# Designing a nanobody against a HicB family antitoxin

The target is a HicB family antitoxin from a type II toxin-antitoxin system of Chloroflexota, possibly just one domain of it. The binder is a 122-residue nanobody, numbered sequentially rather than by an antibody scheme.

Target sequence: MTRYRLPIEIQFLEEGYYLATSPALPGFLVQAETVEEVLRLAPGVAQRLIEAMREKGVPLPQALQSIEPPFHAELLVPV

Starting binder: QVQLAESGGGLVQAGGSLRLSCAASGRTSDLGLMGWFRQAPGKERDFVAGIMLLGGGTYYADSVKGRFTITRDNYKNTLYLQMDSLKPEDTAVYYCKGILWDYSSGRPKRVWGQGTLVTVSS

Here is the predicted structure of the unmutated complex.
Amino acid sequence: MTRYRLPIEIQFLEEGYYLATSPALPGFLVQAETVEEVLRLAPGVAQRLIEAMREKGVPLPQALQSIEPPFHAELLVPV
Amino acid sequence: QVQLAESGGGLVQAGGSLRLSCAASGRTSDLGLMGWFRQAPGKERDFVAGIMLLGGGTYYADSVKGRFTITRDNYKNTLYLQMDSLKPEDTAVYYCKGILWDYSSGRPKRVWGQGTLVTVSS
Repeated sequence: MTRYRLPIEIQFLEEGYYLATSPALPGFLVQAETVEEVLRLAPGVAQRLIEAMREKGVPLPQALQSIEPPFHAELLVPV
Repeated sequence: QVQLAESGGGLVQAGGSLRLSCAASGRTSDLGLMGWFRQAPGKERDFVAGIMLLGGGTYYADSVKGRFTITRDNYKNTLYLQMDSLKPEDTAVYYCKGILWDYSSGRPKRVWGQGTLVTVSS
């Protein structure tokens, strides 16, 4: 199984919802009521976008880097 | 350049139904999200329902869950809002919103329709 590093930026919209985008994956857009829900949805939306690009023969963006162990991750921890 | 045009608003009695449409035209392949918002007189614009165009996830404000259904016709590039069991508090101007990736700026861009009035009489 190939894994990619997907950097995301999550903004709070004036409409009261969060929007995630990625500089590494143009077309990746996820909106949800909370940051937690954005993070829950993001992997699936990214996977479907990548799958759609492969089905259409569109090359993946160069900025989307495949990764292998060890993995590094950051968490958002509410206190 | 993407343009959104709403239709289907009107006057309906409480308990009735309406179906709103939002036709998207222009360079619609860049759309990633669409949704419906509404603004009642003297109030701020509130979220109603949204859909992620890739993956098909749908979202609803609590006040409309179970009564409203958001759908999209990919062939017509048209977003729908089926509104059932309408109440007087649903009276508002309903706006279609799109969010697209603007490749020239590298940032998301918002587009709004002109609005369509829904009046629900008691």

The target's site spans strand residues (Leu13, Tyr17, Leu19, Thr21, Val30, Gln31), loop residues (Glu14, Glu15, Pro26, Gly27, Leu29) and a helical face (Glu37, Arg40, Leu41, Gly44, Val45, Arg48, Leu49).

All structures and binding outcomes here are computed, not measured. Every substitution is made in the binder, on the best design so far. Initially that is the starting binder, which has no reliable modelled placement on the target.

## Design 1: Met52Ser

How does Met52Ser, in CDR2, affect binding?

Prediction: Essentially unchanged. Neither the long, hydrophobic methionine nor the small, polar serine gives a dependable placement, so there are no contacts to compare. Met52 stays.

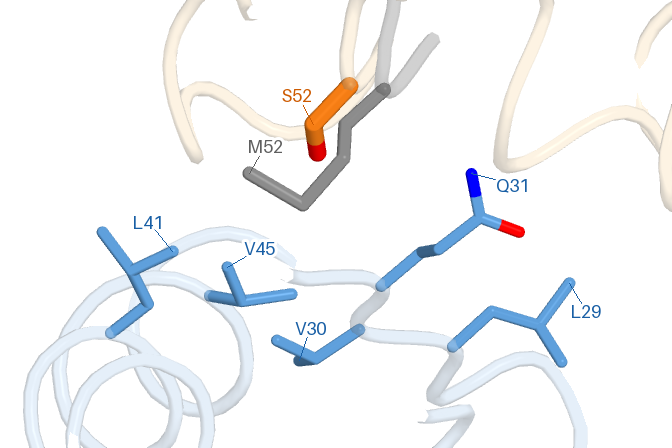
Met52Ser, with the old side chain in gray, the new in orange and target Leu29, Val30, Gln31, Leu41 and Val45 in blue. These views use one predicted model apiece and draw its polar contacts as dashes; the text goes by what most predictions agree on, which may be fewer bonds.

## Design 2: Pro108Arg

With Pro108Arg in CDR3, would the nanobody fare worse against the target, or better?

Prediction: Worse. Losing proline may loosen the loop, but neither version docks convincingly, so contacts cannot explain the result. Pro108 stays.

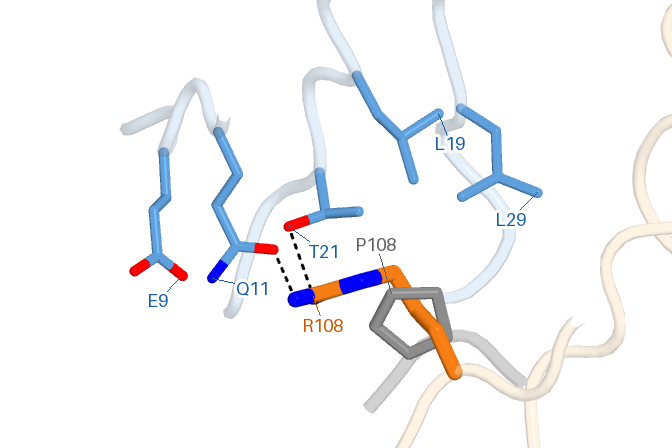
Pro108Arg with target Glu9, Gln11, Leu19, Thr21 and Leu29.

## Design 3: Arg110His

Is the CDR3 variant Arg110His a stronger or weaker candidate?

Prediction: Neither; it seems equivalent. The binder's position remains uncertain with the shorter, mostly neutral histidine, and Arg110 stays.

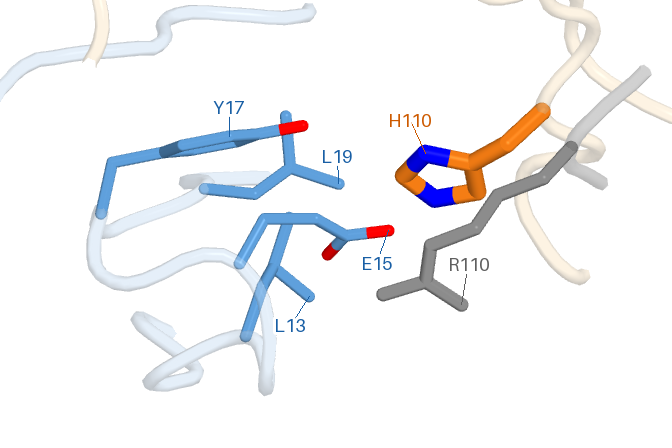
Arg110His with target Leu13, Glu15, Tyr17 and Leu19.

## Design 4: Leu33Pro

Does Leu33Pro, in CDR1, give a better binder than the best design so far?

Prediction: No, they are on par. Proline restricts the backbone, but the complex is still unsettled. Leu33 stays.

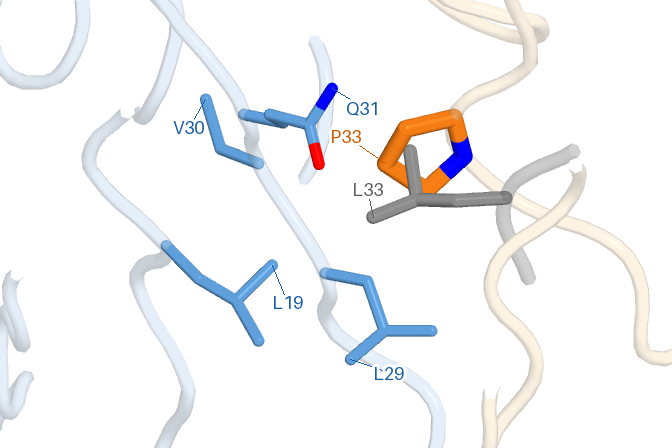
Leu33Pro with target Leu19, Leu29, Val30 and Gln31.

## Design 5: Leu33Ile and Met52Leu

Consider Leu33Ile with Met52Leu. Does the pair raise, lower or preserve binding?

Prediction: It raises it. A credible complex now appears, with binder Ile33 against target Leu29, Val30 and Gln31, and binder Leu52 against target Leu41 and Val45. Both substitutions keep hydrophobic character while changing shape, suggesting a closer fit to this largely nonpolar surface. Neither can be credited alone, and both carry forward.

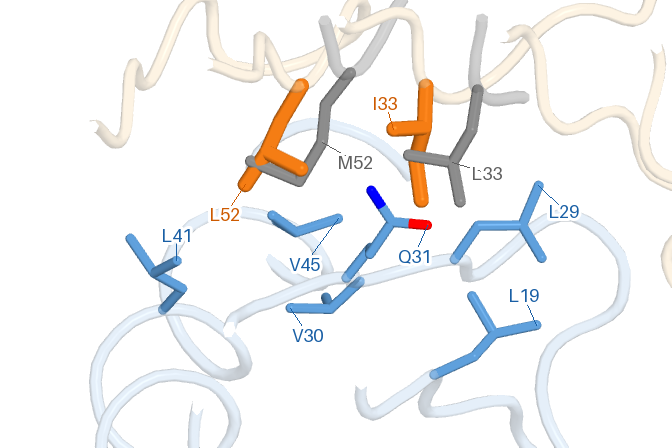
Leu33Ile and Met52Leu with target Leu29, Val30, Gln31, Leu41 and Val45.

## Design 6: Leu52Asp

What is the binding outcome of Leu52Asp?

Prediction: Impaired binding. Leu52 rests on target Leu41 and Val45, whereas aspartate leaves no trustworthy placement. Burying a charge against these nonpolar side chains is probably costly. Leu52 stays.

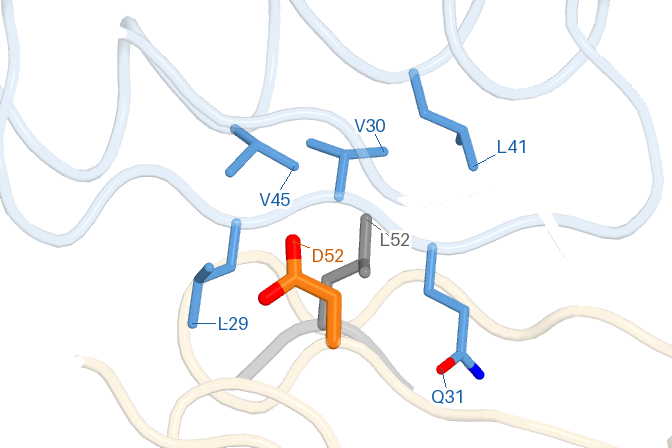
Leu52Asp with target Leu29, Val30, Gln31, Leu41 and Val45.

## Design 7: Gly57His

Suppose CDR2 carries Gly57His. Would the nanobody hold the target less well, or better?

Prediction: Better. Glycine makes no consistent contact, while the histidine ring lies against target Leu41, plausibly covering exposed hydrophobic surface.

Other contacts shift too. Binder Leu54 replaces Leu52 on target Val45, binder Tyr59 moves from target Ala32 to Tyr17, and binder Phe37 leaves that tyrosine. His57 carries forward.

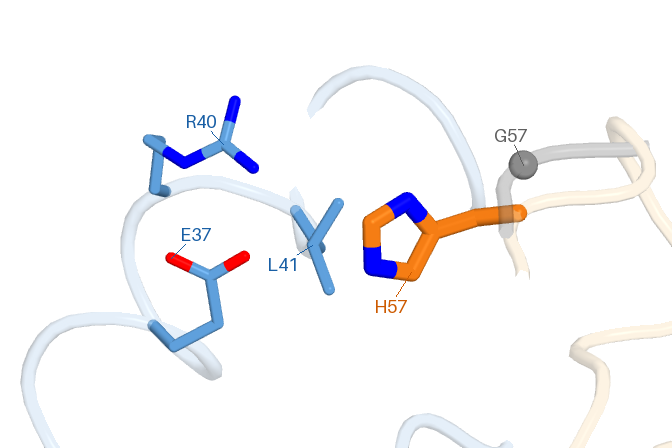
Gly57His with target Glu37, Arg40 and Leu41.

## Design 8: Ile33Asn

Is the Ile33Asn variant a stronger or weaker candidate?

Prediction: Much weaker, it seems. Ile33 sits against target Leu29, Val30 and Gln31; with asparagine, the binder no longer docks reliably. A polar amide of similar size is probably a poor replacement for that hydrophobic packing. Ile33 stays.

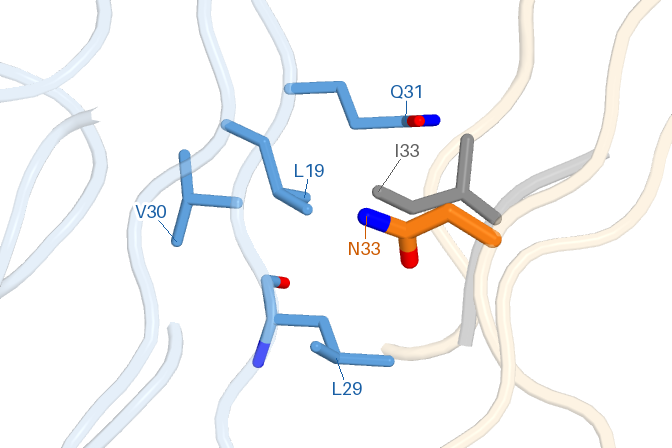
Ile33Asn with target Leu19, Leu29, Val30 and Gln31.

## Design 9: Gly55Ile

Does Gly55Ile, in CDR2, improve on the best design so far?

Prediction: Yes, it is the better binder. Glycine only grazes target Arg48, whereas isoleucine reaches target Val45, which binder Leu54 gives up. The added branched side chain may cover this nonpolar spot on the helix more effectively. Ile55 carries forward.

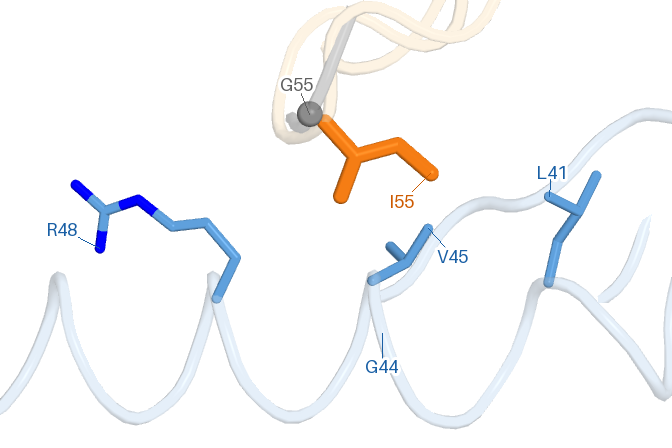
Gly55Ile with target Leu41, Gly44, Val45 and Arg48.

## Design 10: Gly106Asn

Consider Gly106Asn, in CDR3. Does it raise, lower or preserve binding?

Prediction: It preserves it. Neither residue makes lasting contact with the target, so the amide has no evident partner. Gly106 stays.

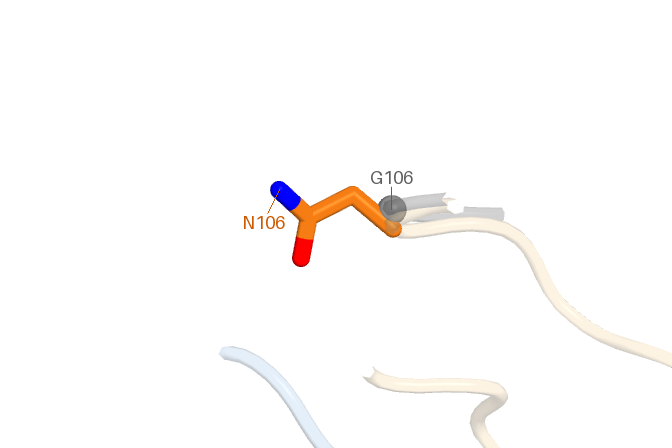
Gly106Asn, with no target residue close enough to be drawn.

## Design 11: Leu54Ile and Leu100Phe

How do Leu54Ile in CDR2 and Leu100Phe in CDR3 together affect binding?

Prediction: They impair it. Ile54 keeps leucine's contacts with target Arg48 and Leu49 and adds Val45, while binder Ile55 gains target Arg48. Position 100 merely brushes target Leu29 either way, but neighbouring binder Ile99 loses its contact with that leucine.

That loss might outweigh the gains, though neither substitution can be blamed alone. Both leucines stay.

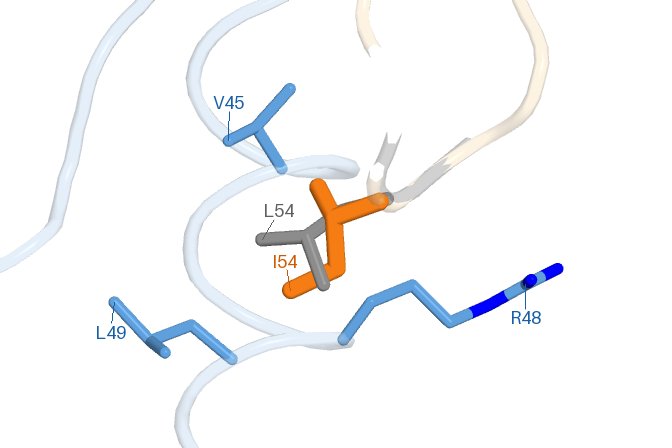
Leu54Ile with target Val45, Arg48 and Leu49.

## Design 12: Arg110Tyr

Would Arg110Tyr help or hinder the nanobody's hold on the target?

Prediction: Neither. Arginine's salt bridge to target Glu15 gives way to tyrosine packing against target Leu19. The two interactions may be of similar value. Arg110 stays.

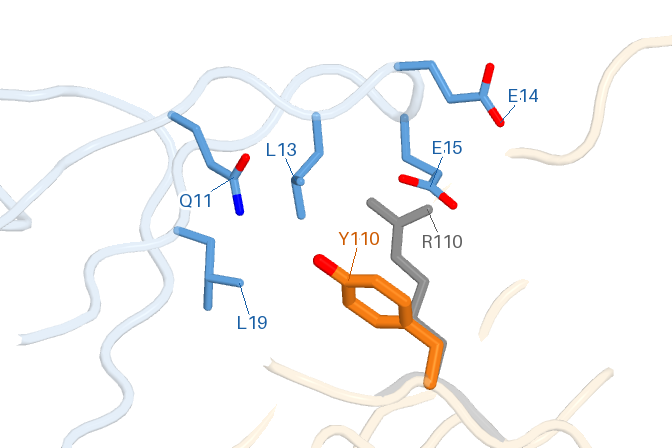
Arg110Tyr with target Gln11, Leu13, Glu14, Glu15 and Leu19.

## Design 13: Leu100Tyr and Arg110Phe

Does Leu100Tyr with Arg110Phe make a stronger or weaker candidate?

Prediction: Neither; it seems equivalent. Tyr100, like leucine, only skims target Leu29. Phe110 trades the salt bridge with target Glu15 for contact with Leu19, as tyrosine does, so that contact apparently needs no hydroxyl. Neither substitution is kept.

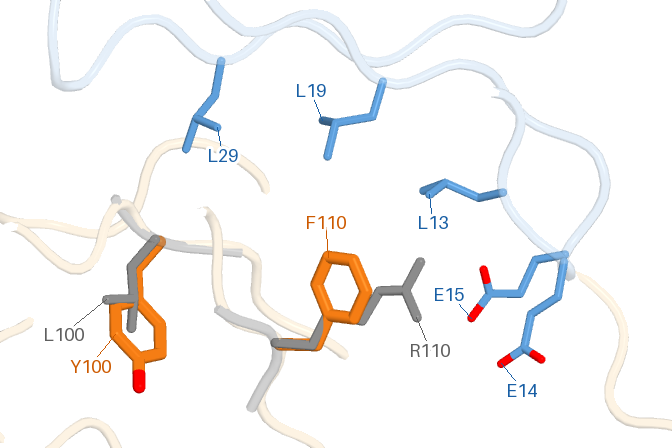
Leu100Tyr and Arg110Phe with target Leu13, Glu14, Glu15, Leu19 and Leu29.

## Design 14: Lys97His and Tyr103Met

Do Lys97His and Tyr103Met, both in CDR3, give a better binder?

Prediction: No, the designs are on par. His97 loses lysine's salt bridge to target Glu15 and finds no stable partner, while Met103 meets target Pro26 as tyrosine does. The bridge may be dispensable with binder Arg110 present, or the two effects may cancel. Neither is kept.

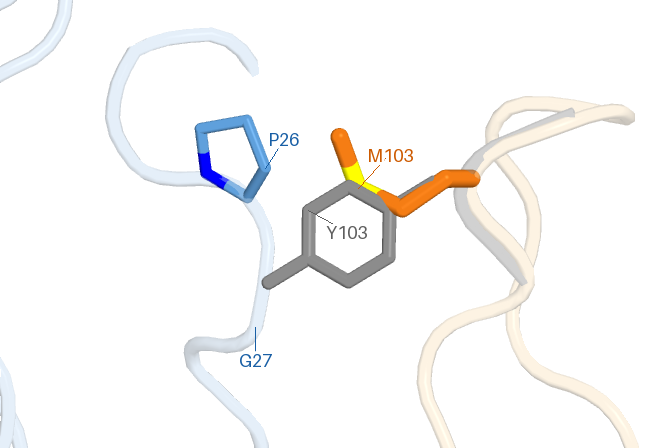
Tyr103Met with target Pro26 and Gly27.

## Design 15: Lys109Gly

Consider Lys109Gly, in CDR3. Does it raise, lower or preserve binding?

Prediction: It preserves it. Neither residue engages the target consistently, which probably explains why the side chain is not missed. Lys109 stays.

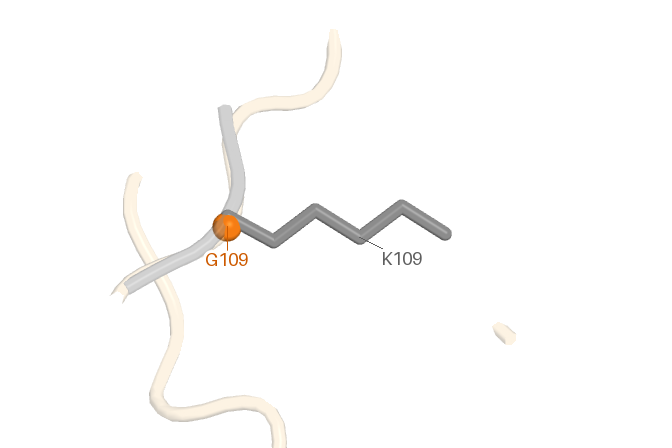
Lys109Gly, with no target residue close enough to be drawn.

## Design 16: Leu52Ile and His57Ser

What is the binding outcome of Leu52Ile with His57Ser?

Prediction: Severely impaired binding. In the best design so far, Leu52 nestles against target Val30, Gln31 and Leu41; isoleucine makes only glancing contact with these and with Leu29 and Val45. Ser57 scarcely reaches target Leu41, which histidine covers.

Altered branching and a smaller side chain probably loosen the same patch, although their shares cannot be separated. Neither is kept.

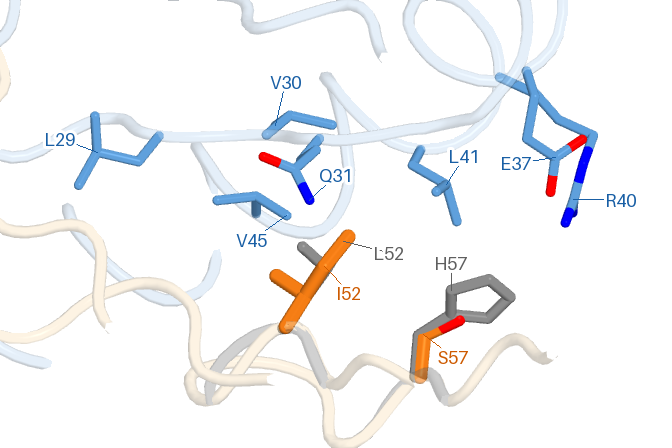
Leu52Ile and His57Ser with target Leu29, Val30, Gln31, Leu41 and Val45.

## The best design overall

Design 9 is the best, carrying Leu33Ile, Met52Leu, Gly55Ile and Gly57His. It is predicted to bind far better than the starting binder, with a confidently modelled interface.

Final binder: QVQLAESGGGLVQAGGSLRLSCAASGRTSDLGIMGWFRQAPGKERDFVAGILLLIGHTYYADSVKGRFTITRDNYKNTLYLQMDSLKPEDTAVYYCKGILWDYSSGRPKRVWGQGTLVTVSS

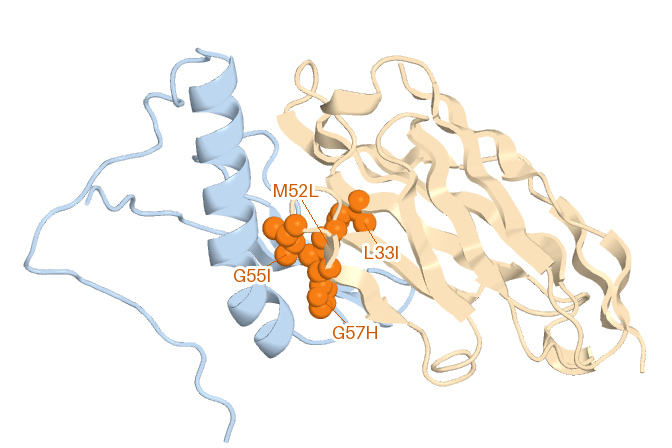
The final complex, with the target pale blue, the binder pale orange and side chains differing from the start as orange spheres.

## What this target wants from a binder

The predictions favor closely fitting hydrophobic side chains across the target's strand and helix: binder Ile33 on target Leu29, Val30 and Gln31, and binder Leu52 on Val30, Gln31 and Leu41. They also favor side chains over glycine at two CDR2 positions, with His57 on target Leu41 and Ile55 on Val45, beside Leu54 on Arg48 and Leu49.

In CDR3, binder Ile99, Trp101 and Pro108 together cover target Leu19, Thr21, Pro26, Gly27 and Leu29. Binder Phe47 and Tyr59 meet target Tyr17, with Tyr59 also hydrogen-bonding to Gln31, and binder Phe37 touches target Glu15. Of these, only Pro108 is varied.

The edges appear more forgiving. Binder Lys97 and Arg110 form salt bridges with target Glu15, but an aromatic ring serves about as well at 110. The substitutions tried at 106 and 109, and jointly at 97 and 103, make little predicted difference.

The predictions argue against asparagine at 33, aspartate at 52, arginine at 108 (tested only in the starting binder), and the pairs Leu52Ile with His57Ser and Leu54Ile with Leu100Phe. They favor matching shape as well as hydrophobicity, so leucine and isoleucine should not be assumed interchangeable.